# Nanobody design against a TfoX N-terminal domain-containing protein

The target is a TfoX N-terminal domain-containing protein from the Terrabacteria group.

Target sequence: MELQALRQHLEEAAEQAAPGVPLSFRAMFGGLAAYAYGQVFASLSDVGLALKLPAQAQAALLEEAGAKRLQYDPGSPPSKQYVVVPEGFLARPEALAPWVKASLEHVAGLPPKARRR

Starting nanobody (numbered sequentially, like the target): QVQLVESGGGSVQAGGSLRLSCAASGNTFSLFAMGWFRQGPGKEREGVASIVLSTGNTYYTDSVKGRFTISQDNAKNTIYLQMNSLKPEDTAMYFCAGTTDTDWFPSPDEDDYYWGRGTQVTVSS

The two are predicted to dock like this:
């Protein structure tokens, strides 16, 4: 699925999950990183839409058929933080929104960025 | 523990080429991936190209595919960005970055990366 279509699906689900929360996107090595609250919460790439989630939500989402841990490079271990949502969720905001909400709540609780580069 | 030093920036006319280098020093055995980011005037920093050091696999943002090539020389702990067919839109401060985190791709968070100081690339019409 093209990156723009993934972005549109994420934006639609996020509006349902957390109306009015601003999202921003950065181009990252052929994909997009999605931000809310100054924190990265999602990855969009040719492997799909992956959400940064707390451990309990990761386990719950992984029970859905078609969900998998993010593994962008075959030489990397699977992600300990990101789960790729089932492709069938993407065009269904009511199926996707609860997971986007969990991701947004997770990153909203993370410490503010204090370091400068 | 890891220091990154970029070189090779400068000014060039559109259609020209530049080659950026980034030398890593310190505890470099811990690095999993390295890459190049850029920040143009008034724009957000974006990830341009990356390489997984153990496999040599490379990844590019769409706007540079076919024009830019990232490569590595592991004996020198150095990565390169060969930039060909440069356009004014490529004008930016280019930063080398390195990470020990295997979630390198969706983790563009500055806290997870070692950063160089940057090298300016300016492409004139």
């Amino acid at each position: 699925m093209e990156l723009q279509a993934l972005r549109q699906h994420l934006e639609e689900a996020a509006e349902q999950a957390a109306p009015g929360v601003p999202l921003s996107f950065r181009a990252m090595f052929g994909g997009l990183a999605a931000y809310a609250y100054g924190q990265v919460f999602a990855s969009l790439s040719d492997v799909g839409l992956a959400l940064k989630l707390p451990a309990q939500a990761q386990a719950a989402l992984l029970e859905e058929a078609g969900a998998k841990r993010l593994q962008y490079d075959p030489g990397s271990p699977p992600s300990k933080q990101y789960v790729v949502v089932p492709e069938g969720f993407l065009a269904r905001p009511e199926a996707l929104a609860p997971w986007v909400k969990a991701s947004l709540e997770h990153v909203a609780g993370l410490p503010p960025k204090a370091r400068r580069r | 523990q890891v220091q990154l030093v970029e070189s090779g920036g400068g000014s060039v006319q559109a259609g020209g080429s530049l080659r950026l280098s980034c030398a890593a020093s310190g505890n470099t055995f811990s690095l999993f991936a390295m890459g190049w980011f850029r920040q143009g005037p008034g724009k957000e920093r974006e990830g341009v190209a990356s390489i997984v050091l153990s496999t040599g696999n490379t990844y590019y943002t769409d706007s540079v595919k076919g024009r830019f090539t990232i490569s590595q020389d592991n004996a020198k702990n150095t990565i390169y960005l060969q930039m060909n067919s440069l356009k004014p839109e490529d004008t930016a401060m280019y930063f080398c970055a390195g990470t020990t985190d295997t979630d390198w791709f969706p983790s563009p968070d500055e806290d997870d990366y070692y950063w160089g100081r940057g090298t300016q690339v300016t492409v004139s019409s």

Every structure and outcome described here comes from computer prediction, and none has been measured.

## Round 1: Tyr59Ile and Asp103Thr

The binder's Tyr59, in CDR2, rests against target Tyr72 and Asp73 and hydrogen-bonds to the latter, while Asp103, in CDR3, hydrogen-bonds to target Ser79. With both replaced, computed binding falls steeply. The variant has no reliable placement on the target. Losing polar anchors may be responsible, but neither change can be blamed individually.

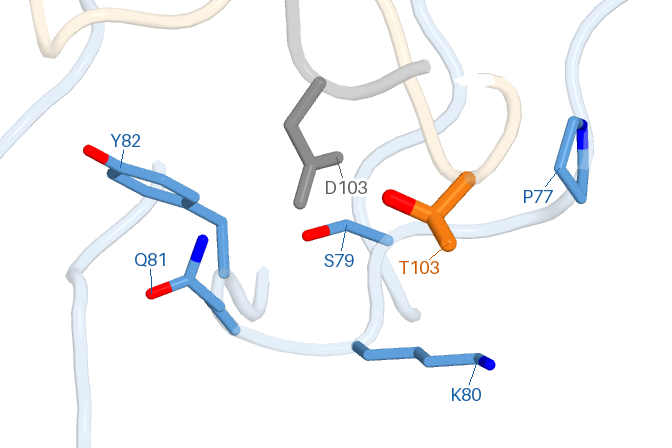
Asp103Thr, laid onto the earlier pose near target Ser79 and Tyr82, with the old side chain gray, the new one orange and target residues blue. Throughout, dashed lines are the polar contacts of just the one model drawn; a bond that most other predictions lack is treated as absent in the text.

## Round 2: Pro106Ala

Pro106, in the binder's CDR3, lies against target Ser43 and Tyr82. Alanine sends computed binding far down. No dependable pose emerges, perhaps because this version of the loop needs the proline ring to hold its shape.

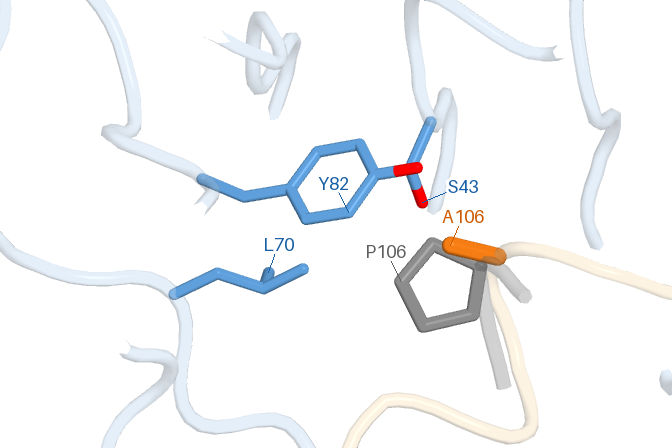
Pro106Ala near target Ser43, Leu70 and Tyr82.

## Round 3: Pro108Asp

The binder's Pro108 sits on a largely nonpolar patch of target Met28, Ala33, Tyr35 and Val40. Computed binding holds roughly level with aspartate, and the starting design remains the incumbent. Asp108 touches target Val40 and Lys113 and forms a salt bridge with Lys52, which may offset the lost packing.

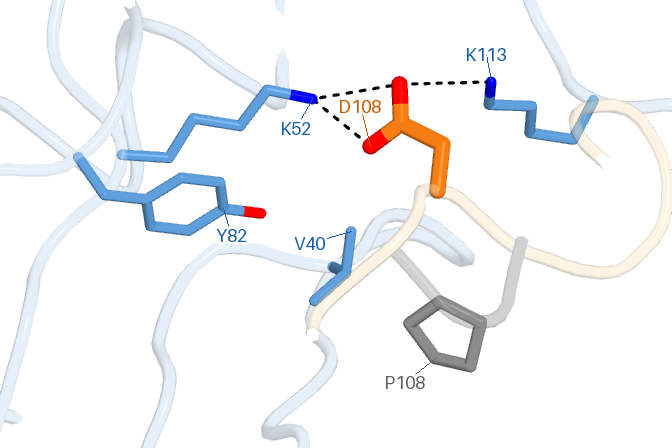
Pro108Asp near target Val40, Lys52 and Lys113, with the old binder laid onto the new pose.

## Round 4: Pro106Ala and Pro108Phe

This round replaces both of these CDR3 prolines, which contact target Ser43 and Tyr82 and the Met28 patch respectively. Computed binding rises sharply, and the variant becomes the incumbent. Ala106 retains the Tyr82 contact, while Phe108 lies against target Arg26 and Met28 and hydrogen-bonds to Tyr35 through its backbone. Binder Glu110 also gains a salt bridge with target Arg115. Since Pro106Ala alone is harmful, its effect depends on position 108; removing both prolines plausibly lets the loop settle differently.

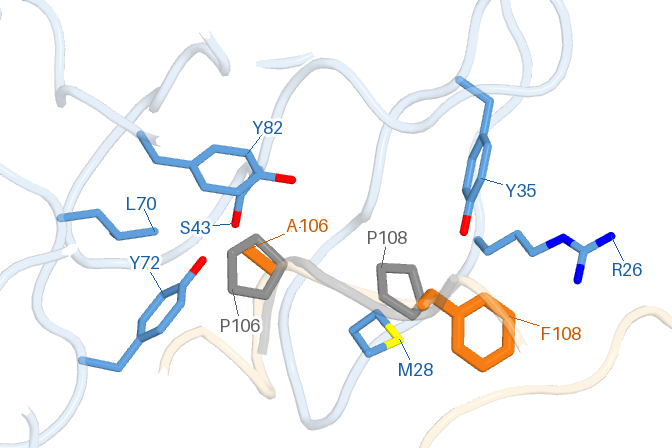
Pro106Ala and Pro108Phe near target Arg26, Met28, Tyr35 and Tyr82.

## Round 5: Ser50Tyr and Phe108Trp

Ser50, in the binder's CDR2, touches target Phe29, and Phe108 meets target Arg26, Met28 and Tyr35. Enlarging both produces a large drop in computed binding. The complex can no longer be modelled with confidence. Crowding is a plausible cause, though it could arise at either site.

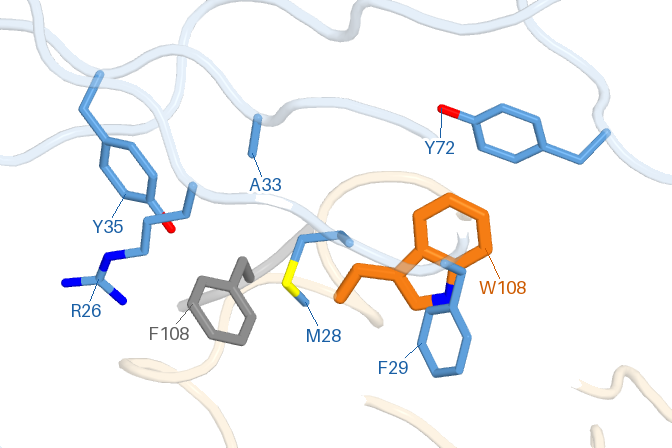
Phe108Trp near target Arg26, Met28, Phe29 and Tyr35.

## Round 6: Tyr113Arg

The binder's Tyr113, late in CDR3, only grazes target Met28 and Phe29. With arginine, computed binding goes down substantially. The new residue finds no lasting partner, and binder Tyr59 and Trp104 lose their packing against target Asp73. The tyrosine may therefore support the loop's conformation more than it grips the target.

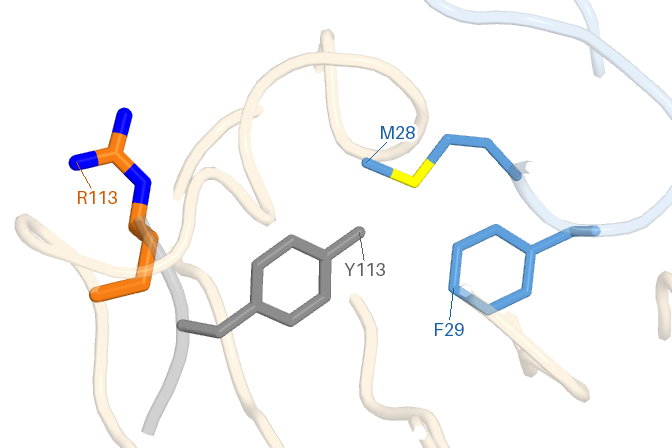
Tyr113Arg near target Met28 and Phe29.

## Round 7: Phe108Asp

Aspartate replaces the binder's Phe108, which contacts target Arg26, Met28 and Tyr35. Computed binding goes up, and Asp108 joins Ala106 in the incumbent. The contacts do not explain this: Asp108 merely brushes Tyr35, and the salt bridge from binder Glu110 to target Arg115 disappears. General attraction to the target's basic residues may contribute, although aspartate brings no gain while Pro106 is present (round 3).

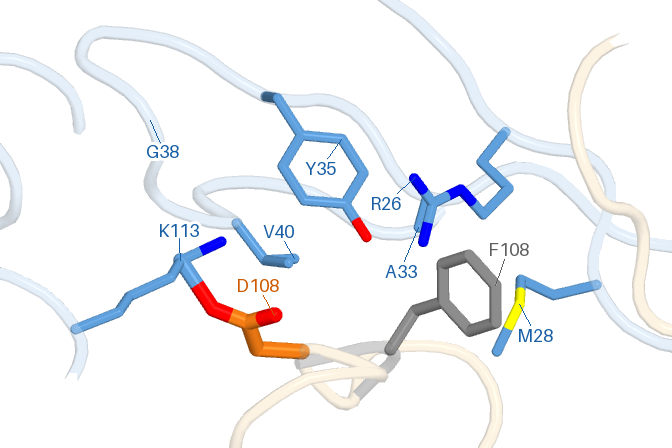
Phe108Asp near target Arg26, Met28, Tyr35 and Lys113.

## Round 8: Asp103Ala

In the incumbent, Asp103 hydrogen-bonds to target Ser79 and leans on Tyr82. Trimming it to alanine lowers computed binding. Ala103 still reaches Tyr82 but has no side-chain hydrogen-bond acceptor. The Ser79 bond thus seems valuable, as new bonds from binder Ala106 and Asp109 to target Tyr72 and Tyr35 do not compensate.

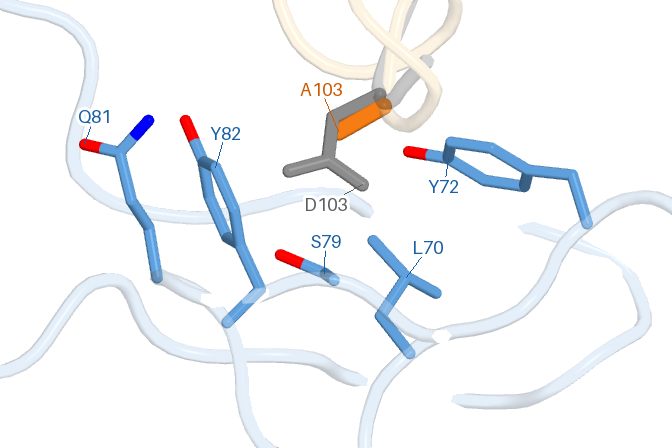
Asp103Ala near target Ser79, Gln81 and Tyr82.

## Round 9: Asp108Gly and Asp109Gln

Two adjacent CDR3 aspartates, each in only faint contact with target Tyr35, are changed together. The result is a steep decline in computed binding. Gly108 skims target Met28, and Gln109 rests on Tyr35. Losing two negative charges may matter, as may glycine's flexibility, but these effects cannot be separated.

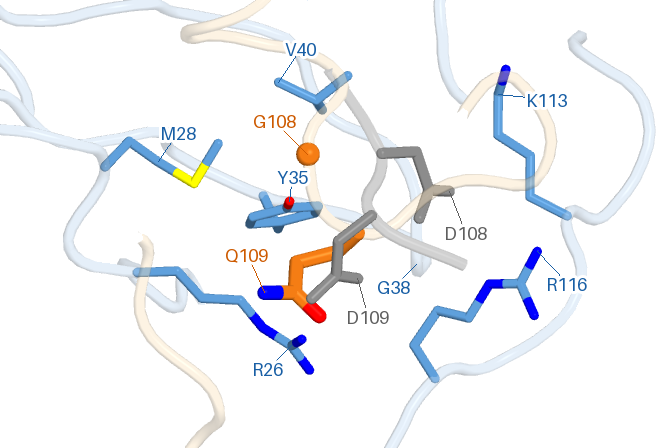
Asp108Gly and Asp109Gln near target Arg26, Met28, Tyr35 and Lys113.

## Round 10: Asp108Gln

Here the binder's Asp108, at the fringe of target Tyr35, is changed alone. Computed binding drops a long way. Gln108 makes only glancing contact with target Met28 and Tyr35, and binder Trp104 loses target Asp73. Polarity alone appears insufficient, suggesting that aspartate's charge or shorter length matters.

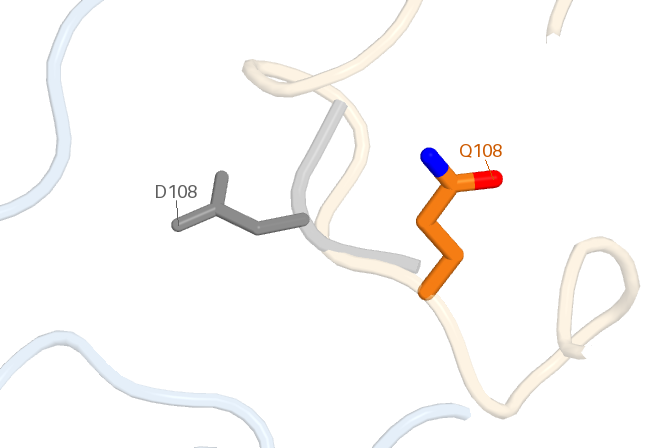
Asp108Gln, with the old binder laid onto the new pose and no target residue close enough to draw.

## Round 11: Asp112Ile

Asp112, in the binder's CDR3, has no persistent contact with the target. Isoleucine takes computed binding down by a wide margin. It finds no partner either, so contacts offer no explanation; an effect on loop shape or overall charge is possible.

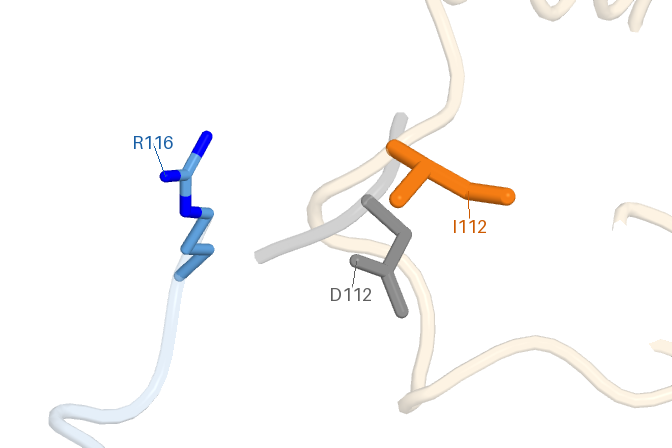
Asp112Ile near target Arg116.

## Round 12: Phe105Arg

The binder's Phe105, in CDR3, lies against the aromatic pair of target Phe29 and Tyr72. Arginine raises computed binding and is carried forward. It keeps both contacts while adding a salt bridge to target Asp46 and a hydrogen bond to the Phe29 backbone. Its long side chain probably replaces the ring's packing while delivering a charge to a complementary site. In CDR2, Thr55 and Tyr59 also gain hydrogen bonds, to target Asp73 and the Tyr72 backbone respectively.

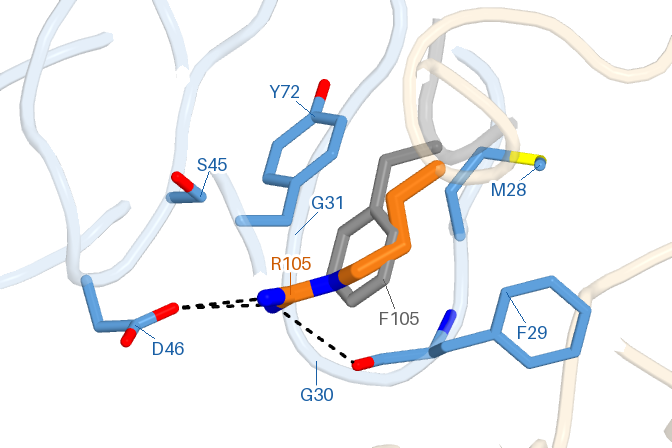
Phe105Arg near target Phe29, Asp46 and Tyr72.

## Round 13: Asp108Leu

In the new incumbent, Asp108 forms a salt bridge with target Arg26, touches Met28, and hydrogen-bonds to Tyr35 through both backbone and side chain. Computed binding goes down with leucine. Leu108 retains the Met28 contact and the backbone bond, but the salt bridge and side-chain bond vanish, as does binder Asp109's bond to Tyr35. Nonpolar packing seems unable to replace this polar network.

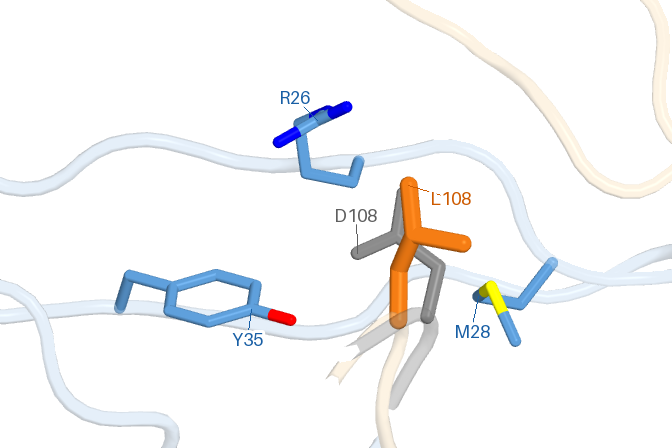
Asp108Leu near target Arg26, Met28 and Tyr35.

## Round 14: Tyr113Asp

The binder's Tyr113, still lightly touching target Met28 and Phe29, becomes aspartate. Computed binding declines. Asp113 makes no consistent contact, and hydrogen bonds from binder Thr55, Asp109 and the Asp108 backbone are lost. Since both charges fare worse here, the missing aromatic ring is the likelier cause.

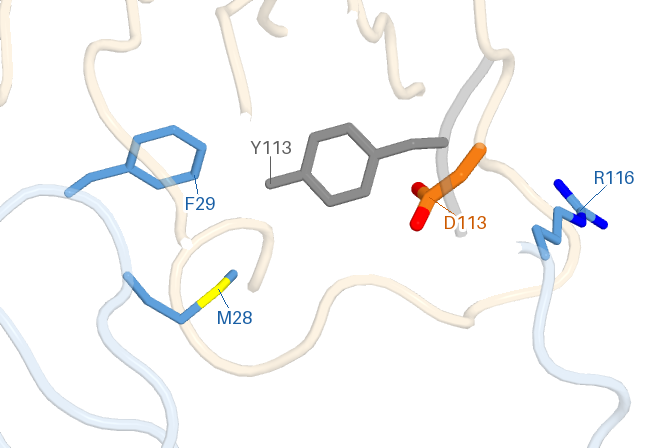
Tyr113Asp near target Met28, Phe29 and Arg116.

## Round 15: Asp109Trp

The binder's Asp109 hydrogen-bonds to target Tyr35 and forms a salt bridge with target Lys113. Tryptophan leaves computed binding essentially unchanged, and the incumbent stands. Trp109 lies against target Arg26 and Met28, while binder Glu44 loses its salt bridge to Arg26. New packing may roughly balance the lost polar contacts.

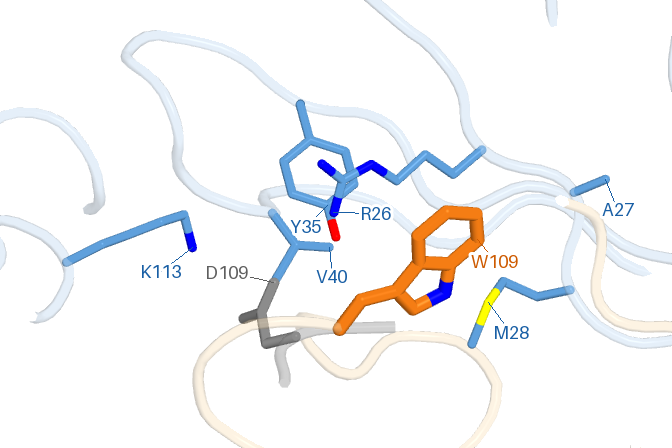
Asp109Trp near target Arg26, Met28, Tyr35 and Lys113.

## Round 16: Asp109Glu

The same binder aspartate, partner of target Tyr35 and Lys113, is lengthened by one carbon. Computed binding scarcely moves, so Asp109 stays. Glu109 only brushes target Arg26 and Tyr35. Together with the tryptophan result, this suggests that the specific bonds of Asp109 are dispensable.

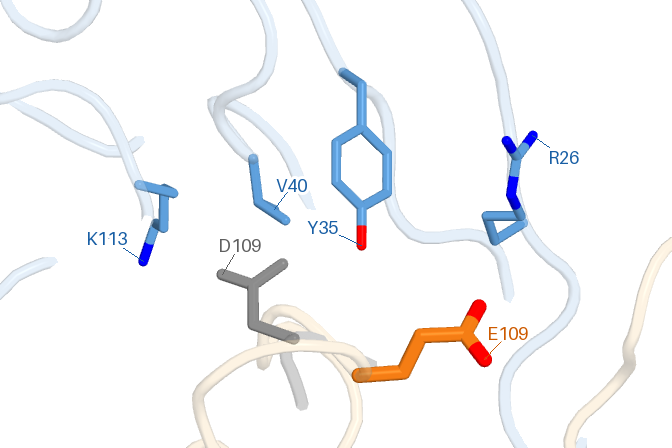
Asp109Glu near target Arg26, Tyr35 and Lys113.

## Round 17: Thr55Asp

Thr55, in the binder's CDR2, hydrogen-bonds to target Asp73. With aspartate, computed binding stays about level, and the change is not kept. Asp55 loses the bond and brings a like charge close to Asp73. The contacts do not explain this tolerance, though solvent might screen the repulsion.

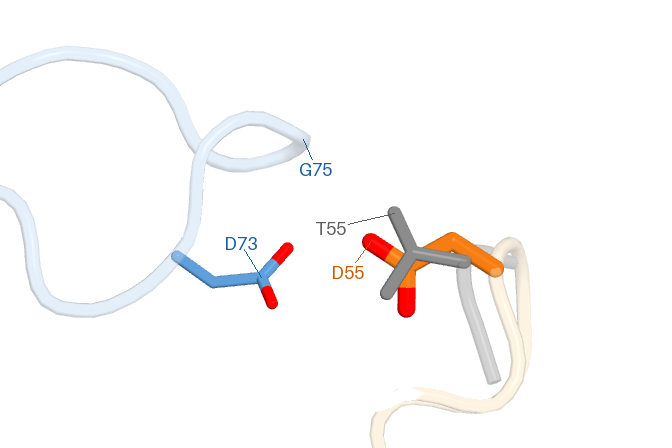
Thr55Asp near target Asp73 and Gly75.

## Round 18: Val52Arg and Arg105Tyr

The binder's Val52, in CDR2, rests against target Asp73, while Arg105 engages target Phe29, Tyr72 and Asp46. Changing both brings computed binding down heavily. The pose shifts: Arg52 hardly reaches Asp73, Tyr105 contacts target Leu70 and Tyr72 with no salt bridge, and binder Gly47 loses its backbone bond to target Ala27. Added bulk at 52 or lost charge at 105 could be responsible.

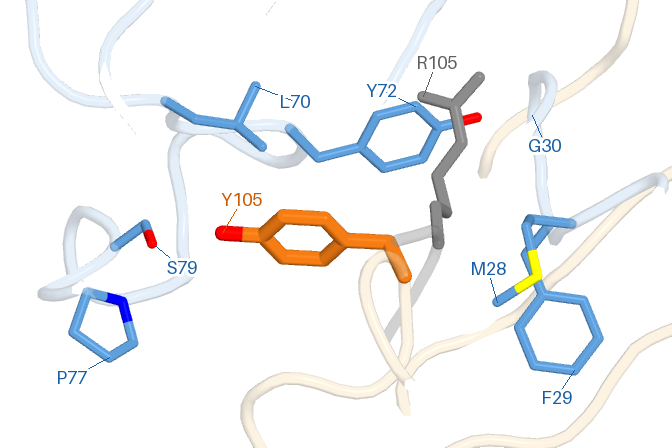
Arg105Tyr near target Phe29, Leu70 and Tyr72.

## The final design

The best design overall is the incumbent from round 12, carrying Phe105Arg, Pro106Ala and Pro108Asp. Its computed binding is far above that of the starting nanobody, and its interface is predicted with confidence.

Final sequence: QVQLVESGGGSVQAGGSLRLSCAASGNTFSLFAMGWFRQGPGKEREGVASIVLSTGNTYYTDSVKGRFTISQDNAKNTIYLQMNSLKPEDTAMYFCAGTTDTDWRASDDEDDYYWGRGTQVTVSS

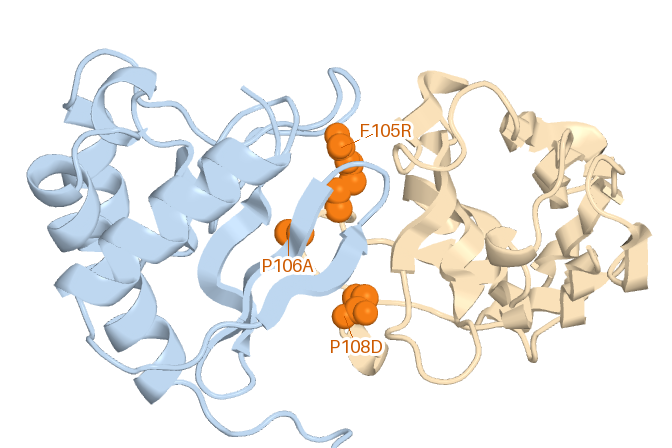
The whole final complex, with the target pale blue, the binder pale orange and side chains that differ from the start as orange spheres.

## What the target wants from a binder

The predictions favor a CDR3 that combines packing with well-placed charge. Binder position 105 does best with arginine, which spans target Phe29 and Tyr72 and reaches Asp46. Position 108 prefers a short acidic side chain near target Arg26 and Tyr35, with aspartate outperforming phenylalanine, leucine and glutamine. Alanine at 106 is favored only when Pro108 is also replaced. Position 103 benefits from a hydrogen-bond acceptor for target Ser79.

The rest of the modelled interface is largely untested by single changes. Binder Phe37, Ser50 and Trp104 surround target Phe29, Asn57 and Tyr59 hydrogen-bond to target Asp73, and framework Gly47 and Tyr60 pair backbone to backbone with target Ala27, Phe29 and Gly30.

Binder positions 55 and 109 tolerate the substitutions tried. The predictions argue against replacing binder Tyr113 with a charged residue or Asp112 with isoleucine, although both make little direct contact. They also suggest caution with bulky residues at 50 and 52, each tried only alongside another change.